Editing a nanobody against the Gnk2-homologous domain of Arabidopsis putative cysteine-rich receptor-like protein kinase 31

Target domain: LEPTHAVYNTMRFQGNLTAYTRTWDAFMNFMFTRVGQTRYLADISPRINQEPLSPDLIYALMQCIPGISSEDCETCLGKCVDDYQSCCNGFIGGVVNKPVCYFRWDGYKY

Starting nanobody: QVQLVESGGGLVQAGGSLRLSCAASGRIDSNYIMAWFRQAPGKEREFVAAVDWDGITDYADSVKGRFTISRDNAKNTVFLQMNSLKPEDTAVYYCAAREVSRGGSRRPRKFYWGQGTQVTVSS

Folding the sequences together gives this model.
């Protein structure tokens, strides 16, 4: 079993959840298109249409340890995103840490 | 399985423009992100631009505002309009396609790569 350490912001997105989900899916697909080549990627999503109580953008960081293959990096990060989506979809931020990769997102740049 | 063929490369002076095309032999309309990467001699291949099936785009900072990626799903073709070209844009440009996860478990998907087209920007 792989050890996982995850911490989530329990504030939920308060705006149009369909727009948020579509933006999230597109953003993750774009990040996964790039991250296997770089092993470190920090980026900003397309705009989600501003809401008063929710962030308008998603800031995300994906990182893998040096020396693992592109495929292993993407597999680990995919599991990070899957963990969030399976338990906690709709939260506006969090960190998922696994032995060879790290995934973080937030409504604010860090 | 998807086969990709680039065209439109060539020699152009700084400040000029080129339009690259990438024809796909397989269907790319609903499950693929289409992208352009480039590789200059002695450098690692780097991301340039990507577009998903709905037309949402992503660009590397070094080309944002100068390059435009688009796709025509009816013609099974992807384009890269390159404006305000600089000598540092000189590279072999590769078209790429990647099948993506849709709302399910994420797992690595194979890239399909074209053979590349040379773009040379002279000063």
């Amino acid at each position: 079993l792989e050890p996982t350490h995850a911490v989530y912001n329990t504030m939920r997105f308060q705006g149009n959840l369909t727009a948020y989900t579509r933006t999230w899916d597109a953003f993750m697909n774009f990040m996964f298109t790039r991250v296997g080549q770089t092993r470190y990627l920090a980026d900003i999503s397309p705009r989600i249409n501003q809401e008063p109580l929710s962030p308008d953008l998603i800031y995300a960081l994906m990182q893998c340890i040096p020396g693992i293959s592109s495929e292993d990096c993407e597999t680990c990060l995919g599991k990070c995103v899957d963990d969030y989506q399976s338990c906690c979809n709709g939260f506006i931020g969090g960190v998922v840490n696994k032995p060879v990769c790290y995934f973080r997102w937030d409504g604010y740049k860090y | 399985q998807v086969q990709l063929v680039e065209s439109g490369g060539g020699l152009v002076q700084a400040g000029g423009s080129l339009r690259l095309s990438c024809a796909a032999s397989g269907r790319i309309d609903s499950n693929y992100i289409m992208a352009w990467f480039r590789q200059a001699p002695g450098k690692e291949r780097e991301f340039v631009a990507a577009v998903d099936w709905d037309g949402i785009t992503d660009y590397a900072d070094s080309v944002k505002g100068r390059f435009t990626i688009s796709r025509d799903n009816a013609k099974n073709t992807v384009f890269l309009q390159m404006n305000s070209l600089k000598p540092e844009d000189t590279a072999v440009y590769y078209c790429a396609a990647r099948e993506v996860s849709r709302g399910g478990s994420r797992r690595p998907r194979k890239f399909y790569w074209g053979q590349g087209t040379q773009v040379t920007v002279s000063s």

The site is mostly helical. The target's Asn29, Phe30, Phe32 and Thr33 form its middle, with Arg34 on one side and the acidic Glu74 and Asp82 on the other. The nanobody meets it with all three CDR loops and some framework. Numbering is sequential along each chain, and edits always refer to the nanobody. Every structure and outcome here is a computational prediction, and nothing comes from an assay. Each mutant is compared with the baseline, the best design so far.

Ala50Val + Val51Ser + Asp58Pro + Val100Ile ranks far worse than the start, with no reliable pose. In CDR2, Ala50 and Asp58 originally lie against target Phe30, Val51 grazes it, and Asp58 forms a salt bridge with target Arg34. Proline cannot keep that bridge and may distort the backbone, though any of the edits could be responsible.

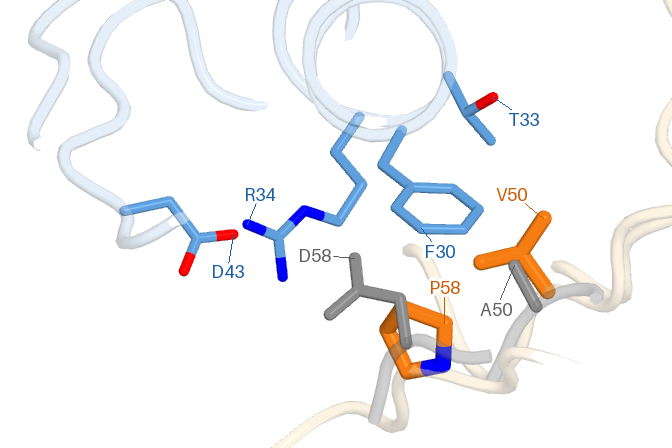
Asp58Pro and Ala50Val near target Phe30, Arg34 and Asp43, with old side chains gray, new ones orange and target residues blue. Each close-up shows one of several predicted models, with close polar atoms joined by dashes; some don't hold up in repeat predictions, and the text doesn't count them.

Val100Ile + Arg109Asn, both in CDR3, also ranks much lower and cannot be placed confidently. Val100 rests on target Asn29 in the baseline, while Arg109 has no consistent target contact. The extra carbon may crowd Asn29, or Arg109 may support the loop's shape, but the contacts do not settle it.

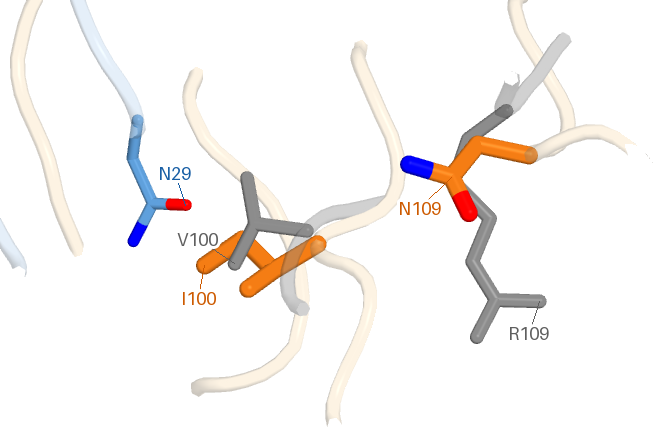
Val100Ile and Arg109Asn overlaid on the baseline pose, with target Asn29.

Asp52Tyr + Arg109His is predicted to diminish binding sharply, leaving the pose uncertain. Asp52 in CDR2 sits against target Phe30, where a tyrosine ring may not fit. Arg109 is replaced again, though, so size at position 52 is only one explanation.

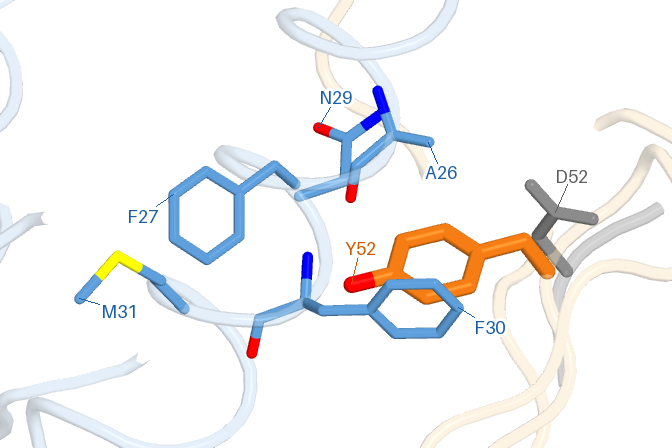
Asp52Tyr overlaid on the baseline pose, near target Ala26, Asn29 and Phe30.

With Arg98Tyr + Pro108Phe in CDR3, the design ranks far lower and has no dependable pose. The baseline's Arg98 makes a salt bridge to target Glu74 and a hydrogen bond to the backbone of target Phe32, while Pro108 touches target Thr75. Tyrosine gives up the charge pairing, and phenylalanine removes proline's restraint on the loop.

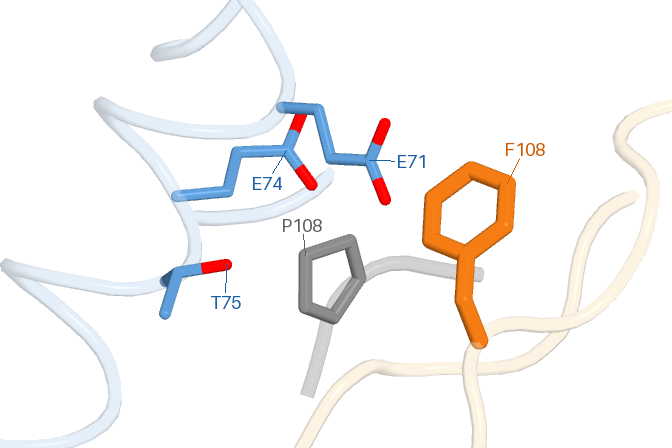
Pro108Phe overlaid on the baseline pose, near target Glu71, Glu74 and Thr75.

Trp53His + Arg98His + Val100Asn + Pro108Asn ranks much worse, again without a trustworthy pose. Trp53 in CDR2 only brushes target Asn29 to begin with. Histidine, short and mostly neutral, is probably a poor substitute for Arg98 opposite target Glu74, and the asparagines put polar groups where Val100 and Pro108 offer nonpolar surface.

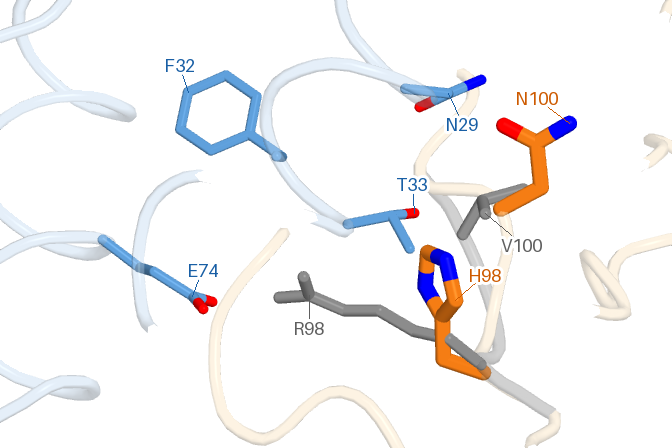
Arg98His and Val100Asn overlaid on the baseline pose, near target Asn29, Phe32 and Glu74.

For Ile33Tyr + Ala50Leu + Ile56Asp + Val100Tyr, the prediction is greatly diminished binding and no clear pose. Ile33 in CDR1 joins Ala50 and Ile56 in CDR2 around target Phe30, and Ile33 and Val100 both touch target Asn29. Enlarging three of these side chains and charging the other plausibly disrupts a close fit.

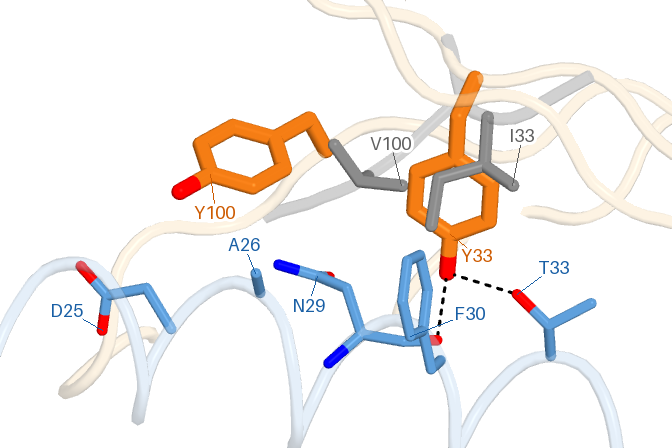
Ile33Tyr and Val100Tyr near target Asn29, Phe30 and Thr33.

Ile33Leu + Arg98Gln ranks far below the baseline, and its placement is unresolved. Leucine keeps the size and hydrophobic character of the side chain facing target Asn29 and Phe30. Glutamine can donate hydrogen bonds but cannot form a salt bridge with target Glu74, making it the likelier cause.

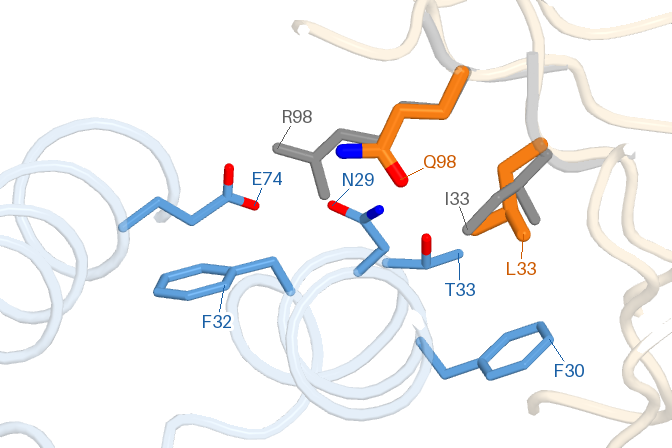
Arg98Gln and Ile33Leu overlaid on the baseline pose, near target Asn29, Phe30 and Glu74.

Ile33Leu + Ile56Leu + Ser101Thr + Arg106Trp ranks better and becomes the baseline. The biggest contact change is at CDR3 position 106. Arginine there lies on target Met28 and Phe32 and hydrogen bonds to target Asn29. Tryptophan covers those residues plus target Asp25, Gly78 and Val81, gains a hydrogen bond to target Gln85, and keeps the backbone bond to target Asp82. A broad ring seems to suit this partly hydrophobic patch between helices, although no mutant isolates it.

Meanwhile, Leu33 adds contact with target Thr33, Leu56 stays on target Phe30, and Thr101 keeps the backbone bond to target Asn29. Ser105 gains a backbone bond to target Asp82, and Arg98 moves its hydrogen bond from target Phe32 to Asn29. Leu33's presence here strengthens the case against Arg98Gln in the previous mutant.

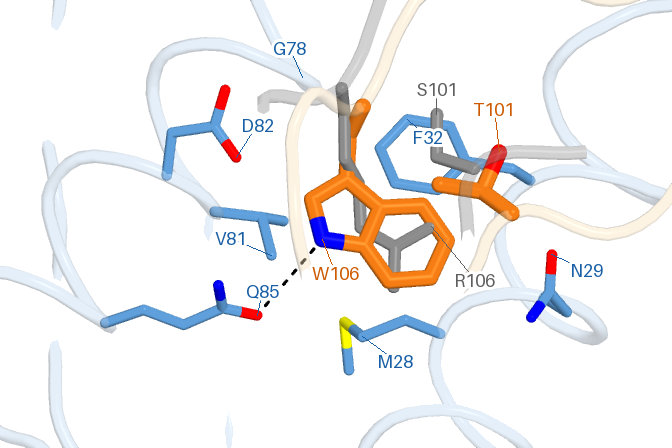
Arg106Trp and Ser101Thr near target Met28, Asn29, Phe32, Val81 and Gln85.

Ala50Ser + Phe111Tyr ranks about the same, so the baseline stays. Serine touches target Phe30 as alanine does. At the end of CDR3, Phe111 rests on target Thr33 and Gln37, whereas tyrosine keeps Gln37 and hydrogen bonds to the Thr33 backbone. That bond may only repay the cost of taking a hydroxyl out of water.

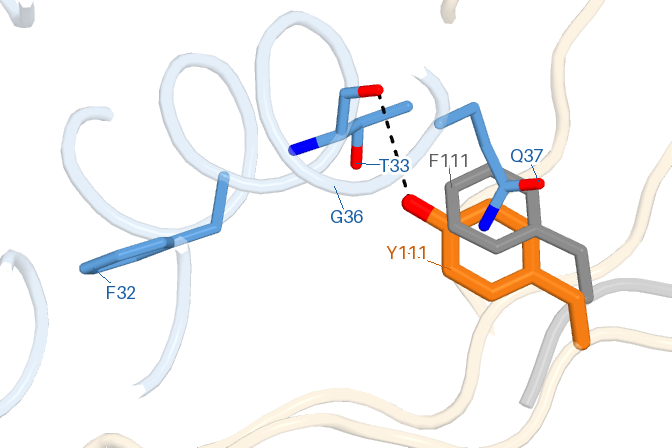
Phe111Tyr near target Thr33 and Gln37.

Arg98Tyr + Trp106Pro is predicted to diminish binding heavily, and no convincing pose emerges. Tyrosine again forfeits the salt bridge to target Glu74. Proline cannot cover the tryptophan's patch from target Met28 to Val81, and it has no backbone NH to donate. Either loss could be enough.

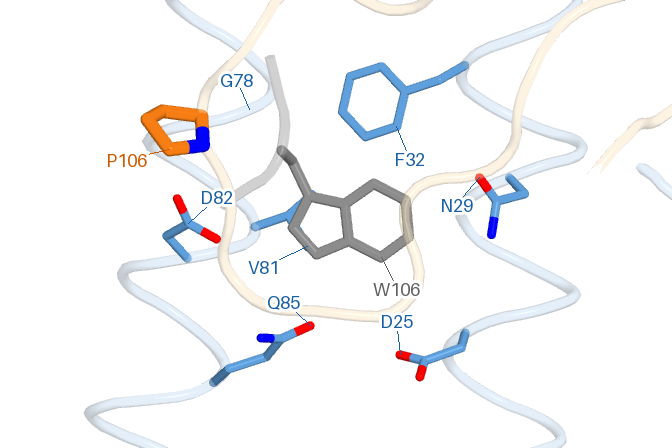
Trp106Pro overlaid on the baseline pose, near target Phe32, Val81, Asp82 and Gln85.

Leu33Ile + Asp52Asn + Trp106Tyr + Pro108Phe leaves the ranking essentially unchanged and is not carried forward. Ile33 and Asn52 keep their predecessors' contacts. Tyr106 still covers target Met28, Asn29, Phe32 and Val81, and hydrogen bonds to target Asp25 instead of Asp82 and Gln85. Phe108 merely grazes target Glu74, where proline sits against both Glu71 and Glu74.

Elsewhere, Arg107 gains a salt bridge to target Asp82 as Ser105 loses its bond there, so gains and losses may cancel. Since Pro108Phe is tolerated here, Arg98Tyr looks the likelier problem in their earlier pairing.

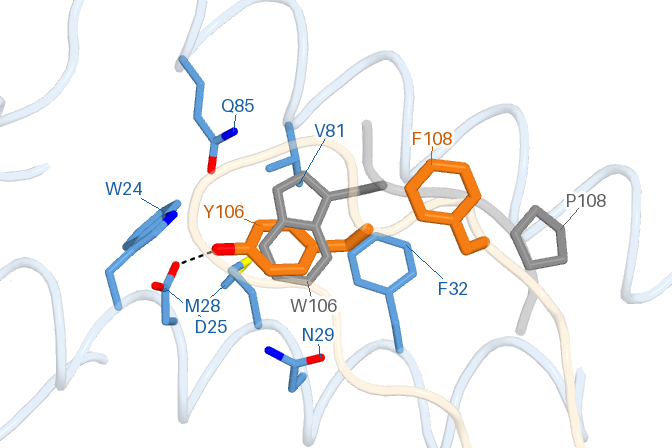
Trp106Tyr and Pro108Phe, with target Asp25, Met28, Asn29, Phe32 and Val81.

Leu56Ile + Tyr59Arg + Arg98Ser + Ser105Phe ranks far lower, with no settled pose. Position 56 simply returns to its starting residue beside target Phe30. Tyr59 and Ser105 bond through their backbones to target Arg34 and Asp82, respectively, which new side chains might preserve. Suspicion falls mainly on serine at 98, which cannot replace the salt bridge to target Glu74.

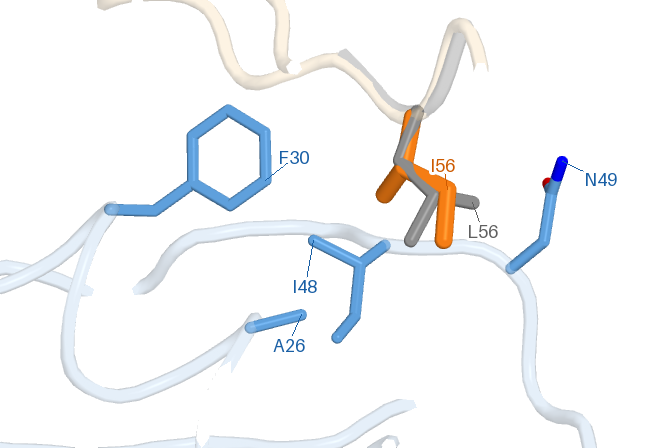
Leu56Ile overlaid on the baseline pose, near target Ala26 and Phe30.

Ala35Glu + Phe111Ile ranks much worse, and the model cannot dock it reliably. Ala35 in CDR1 is just within reach of target Thr33, so glutamate may force a charge into a cramped spot. Isoleucine also removes the ring that lies on target Thr33 and Gln37.

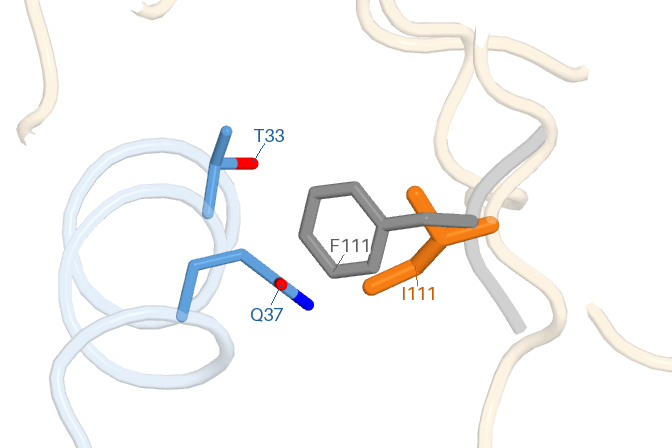
Phe111Ile overlaid on the baseline pose, beside target Thr33 and Gln37.

Asp52Asn + Phe111Leu is predicted to boost binding, and both edits enter the baseline. The contacts do not explain why: Asn52 touches target Phe30 just as aspartate does, and Leu111 loses phenylalanine's contacts with target Thr33 and Gln37. A neutral amide may be easier to bury beside Phe30, though the earlier mutant containing Asn52 shows no net gain. The ring at 111 appears dispensable, which shifts suspicion in the previous mutant toward Ala35Glu.

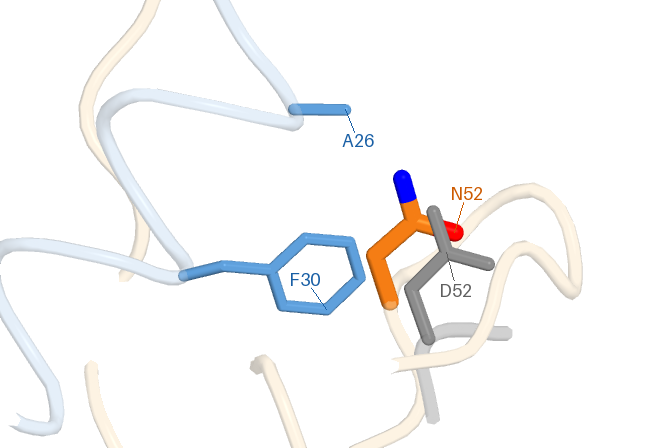
Asp52Asn beside target Ala26 and Phe30.

Asp54Gly + Arg102Leu + Ser105Arg + Pro108Leu ranks far lower. Glycine in CDR2 loses Asp54's salt bridge to target Arg22, and Arg105 only skims target Asp82, without serine's backbone bond. Leu102 makes fuller contact with target Asp25 than arginine does, but offers it no opposite charge. Leu108 keeps target Glu71 and Glu74 while losing Thr75, and Trp53 and Arg98 both let go of target Asn29. These scattered losses probably add up.

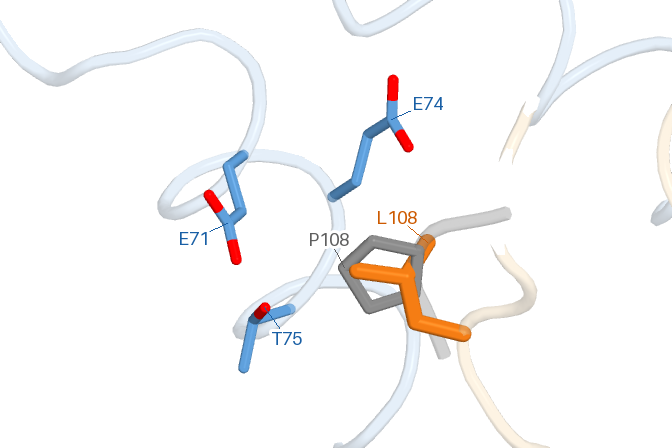
Pro108Leu near target Glu71, Glu74 and Thr75.

Leu56Arg + Leu111Phe ranks higher and takes over as the baseline. Where leucine rests on target Phe30, arginine reaches to target Thr23 and Pro46, hydrogen bonding to Thr23 and to the backbones of target Arg22 and Arg47. A long hydrogen bond donor suits backbone carbonyls, even those of positively charged residues. Phe111 regains target Thr33, and Asn52 now bonds to the backbone of target Ala26, though Arg98 loses its bond to target Asn29. Arg56 looks like the main contributor, but it is never tested alone.

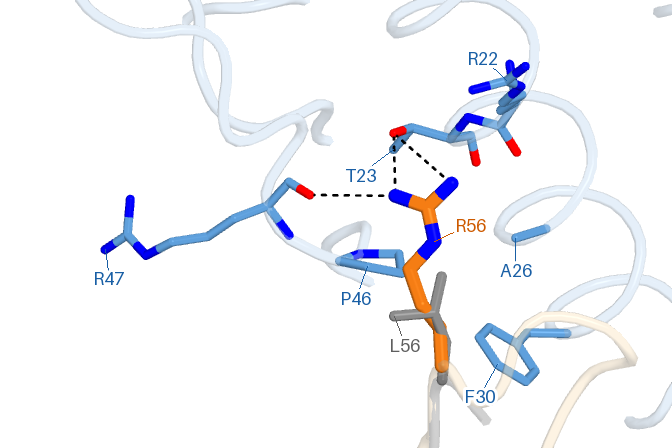
Leu56Arg near target Arg22, Thr23, Phe30, Pro46 and Arg47.

That mutant is the overall best. It carries Ile33Leu + Asp52Asn + Ile56Arg + Ser101Thr + Arg106Trp relative to the start, ranks far higher, and has a confidently predicted interface.

Final nanobody: QVQLVESGGGLVQAGGSLRLSCAASGRIDSNYLMAWFRQAPGKEREFVAAVNWDGRTDYADSVKGRFTISRDNAKNTVFLQMNSLKPEDTAVYYCAAREVTRGGSWRPRKFYWGQGTQVTVSS

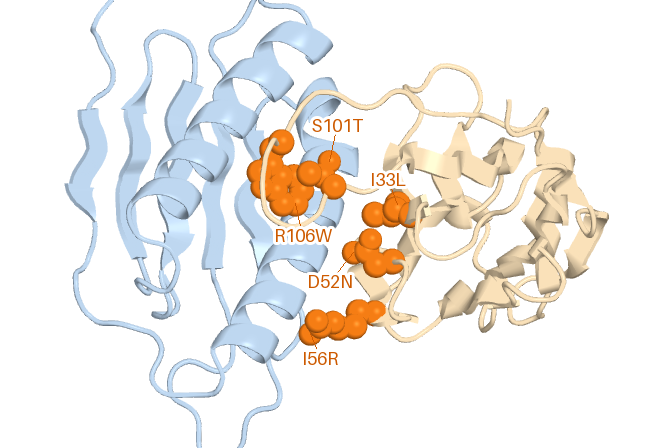
The final complex, with the target pale blue, the nanobody pale orange and side chains that differ from the start as orange spheres.

Against this target, the predictions favor compact side chains around its Phe30 and Asn29: leucine or isoleucine at nanobody position 33, alanine or serine at 50, asparagine at 52 and valine at 100. They favor a large aromatic at 106, preferably tryptophan, over target Met28, Phe32 and Val81, and arginine at 56 to reach target Thr23 and nearby backbone groups. Arg98 opposite target Glu74 is the best-supported residue to keep, since every mutant replacing it ranks far lower, albeit always with other edits. Asp58 opposite target Arg34 and the CDR3 backbone bonds to target Asn29 and Asp82 also look worth preserving, while position 111 accepts phenylalanine, tyrosine or leucine.

The predictions argue against bulky replacements at nanobody positions 33, 50, 52 and 100, proline at 58 or 106, and acidic residues at 35 or 56. Replacing Asp54 or Arg109 also looks risky. All these cautions come from combined edits, so none is established individually.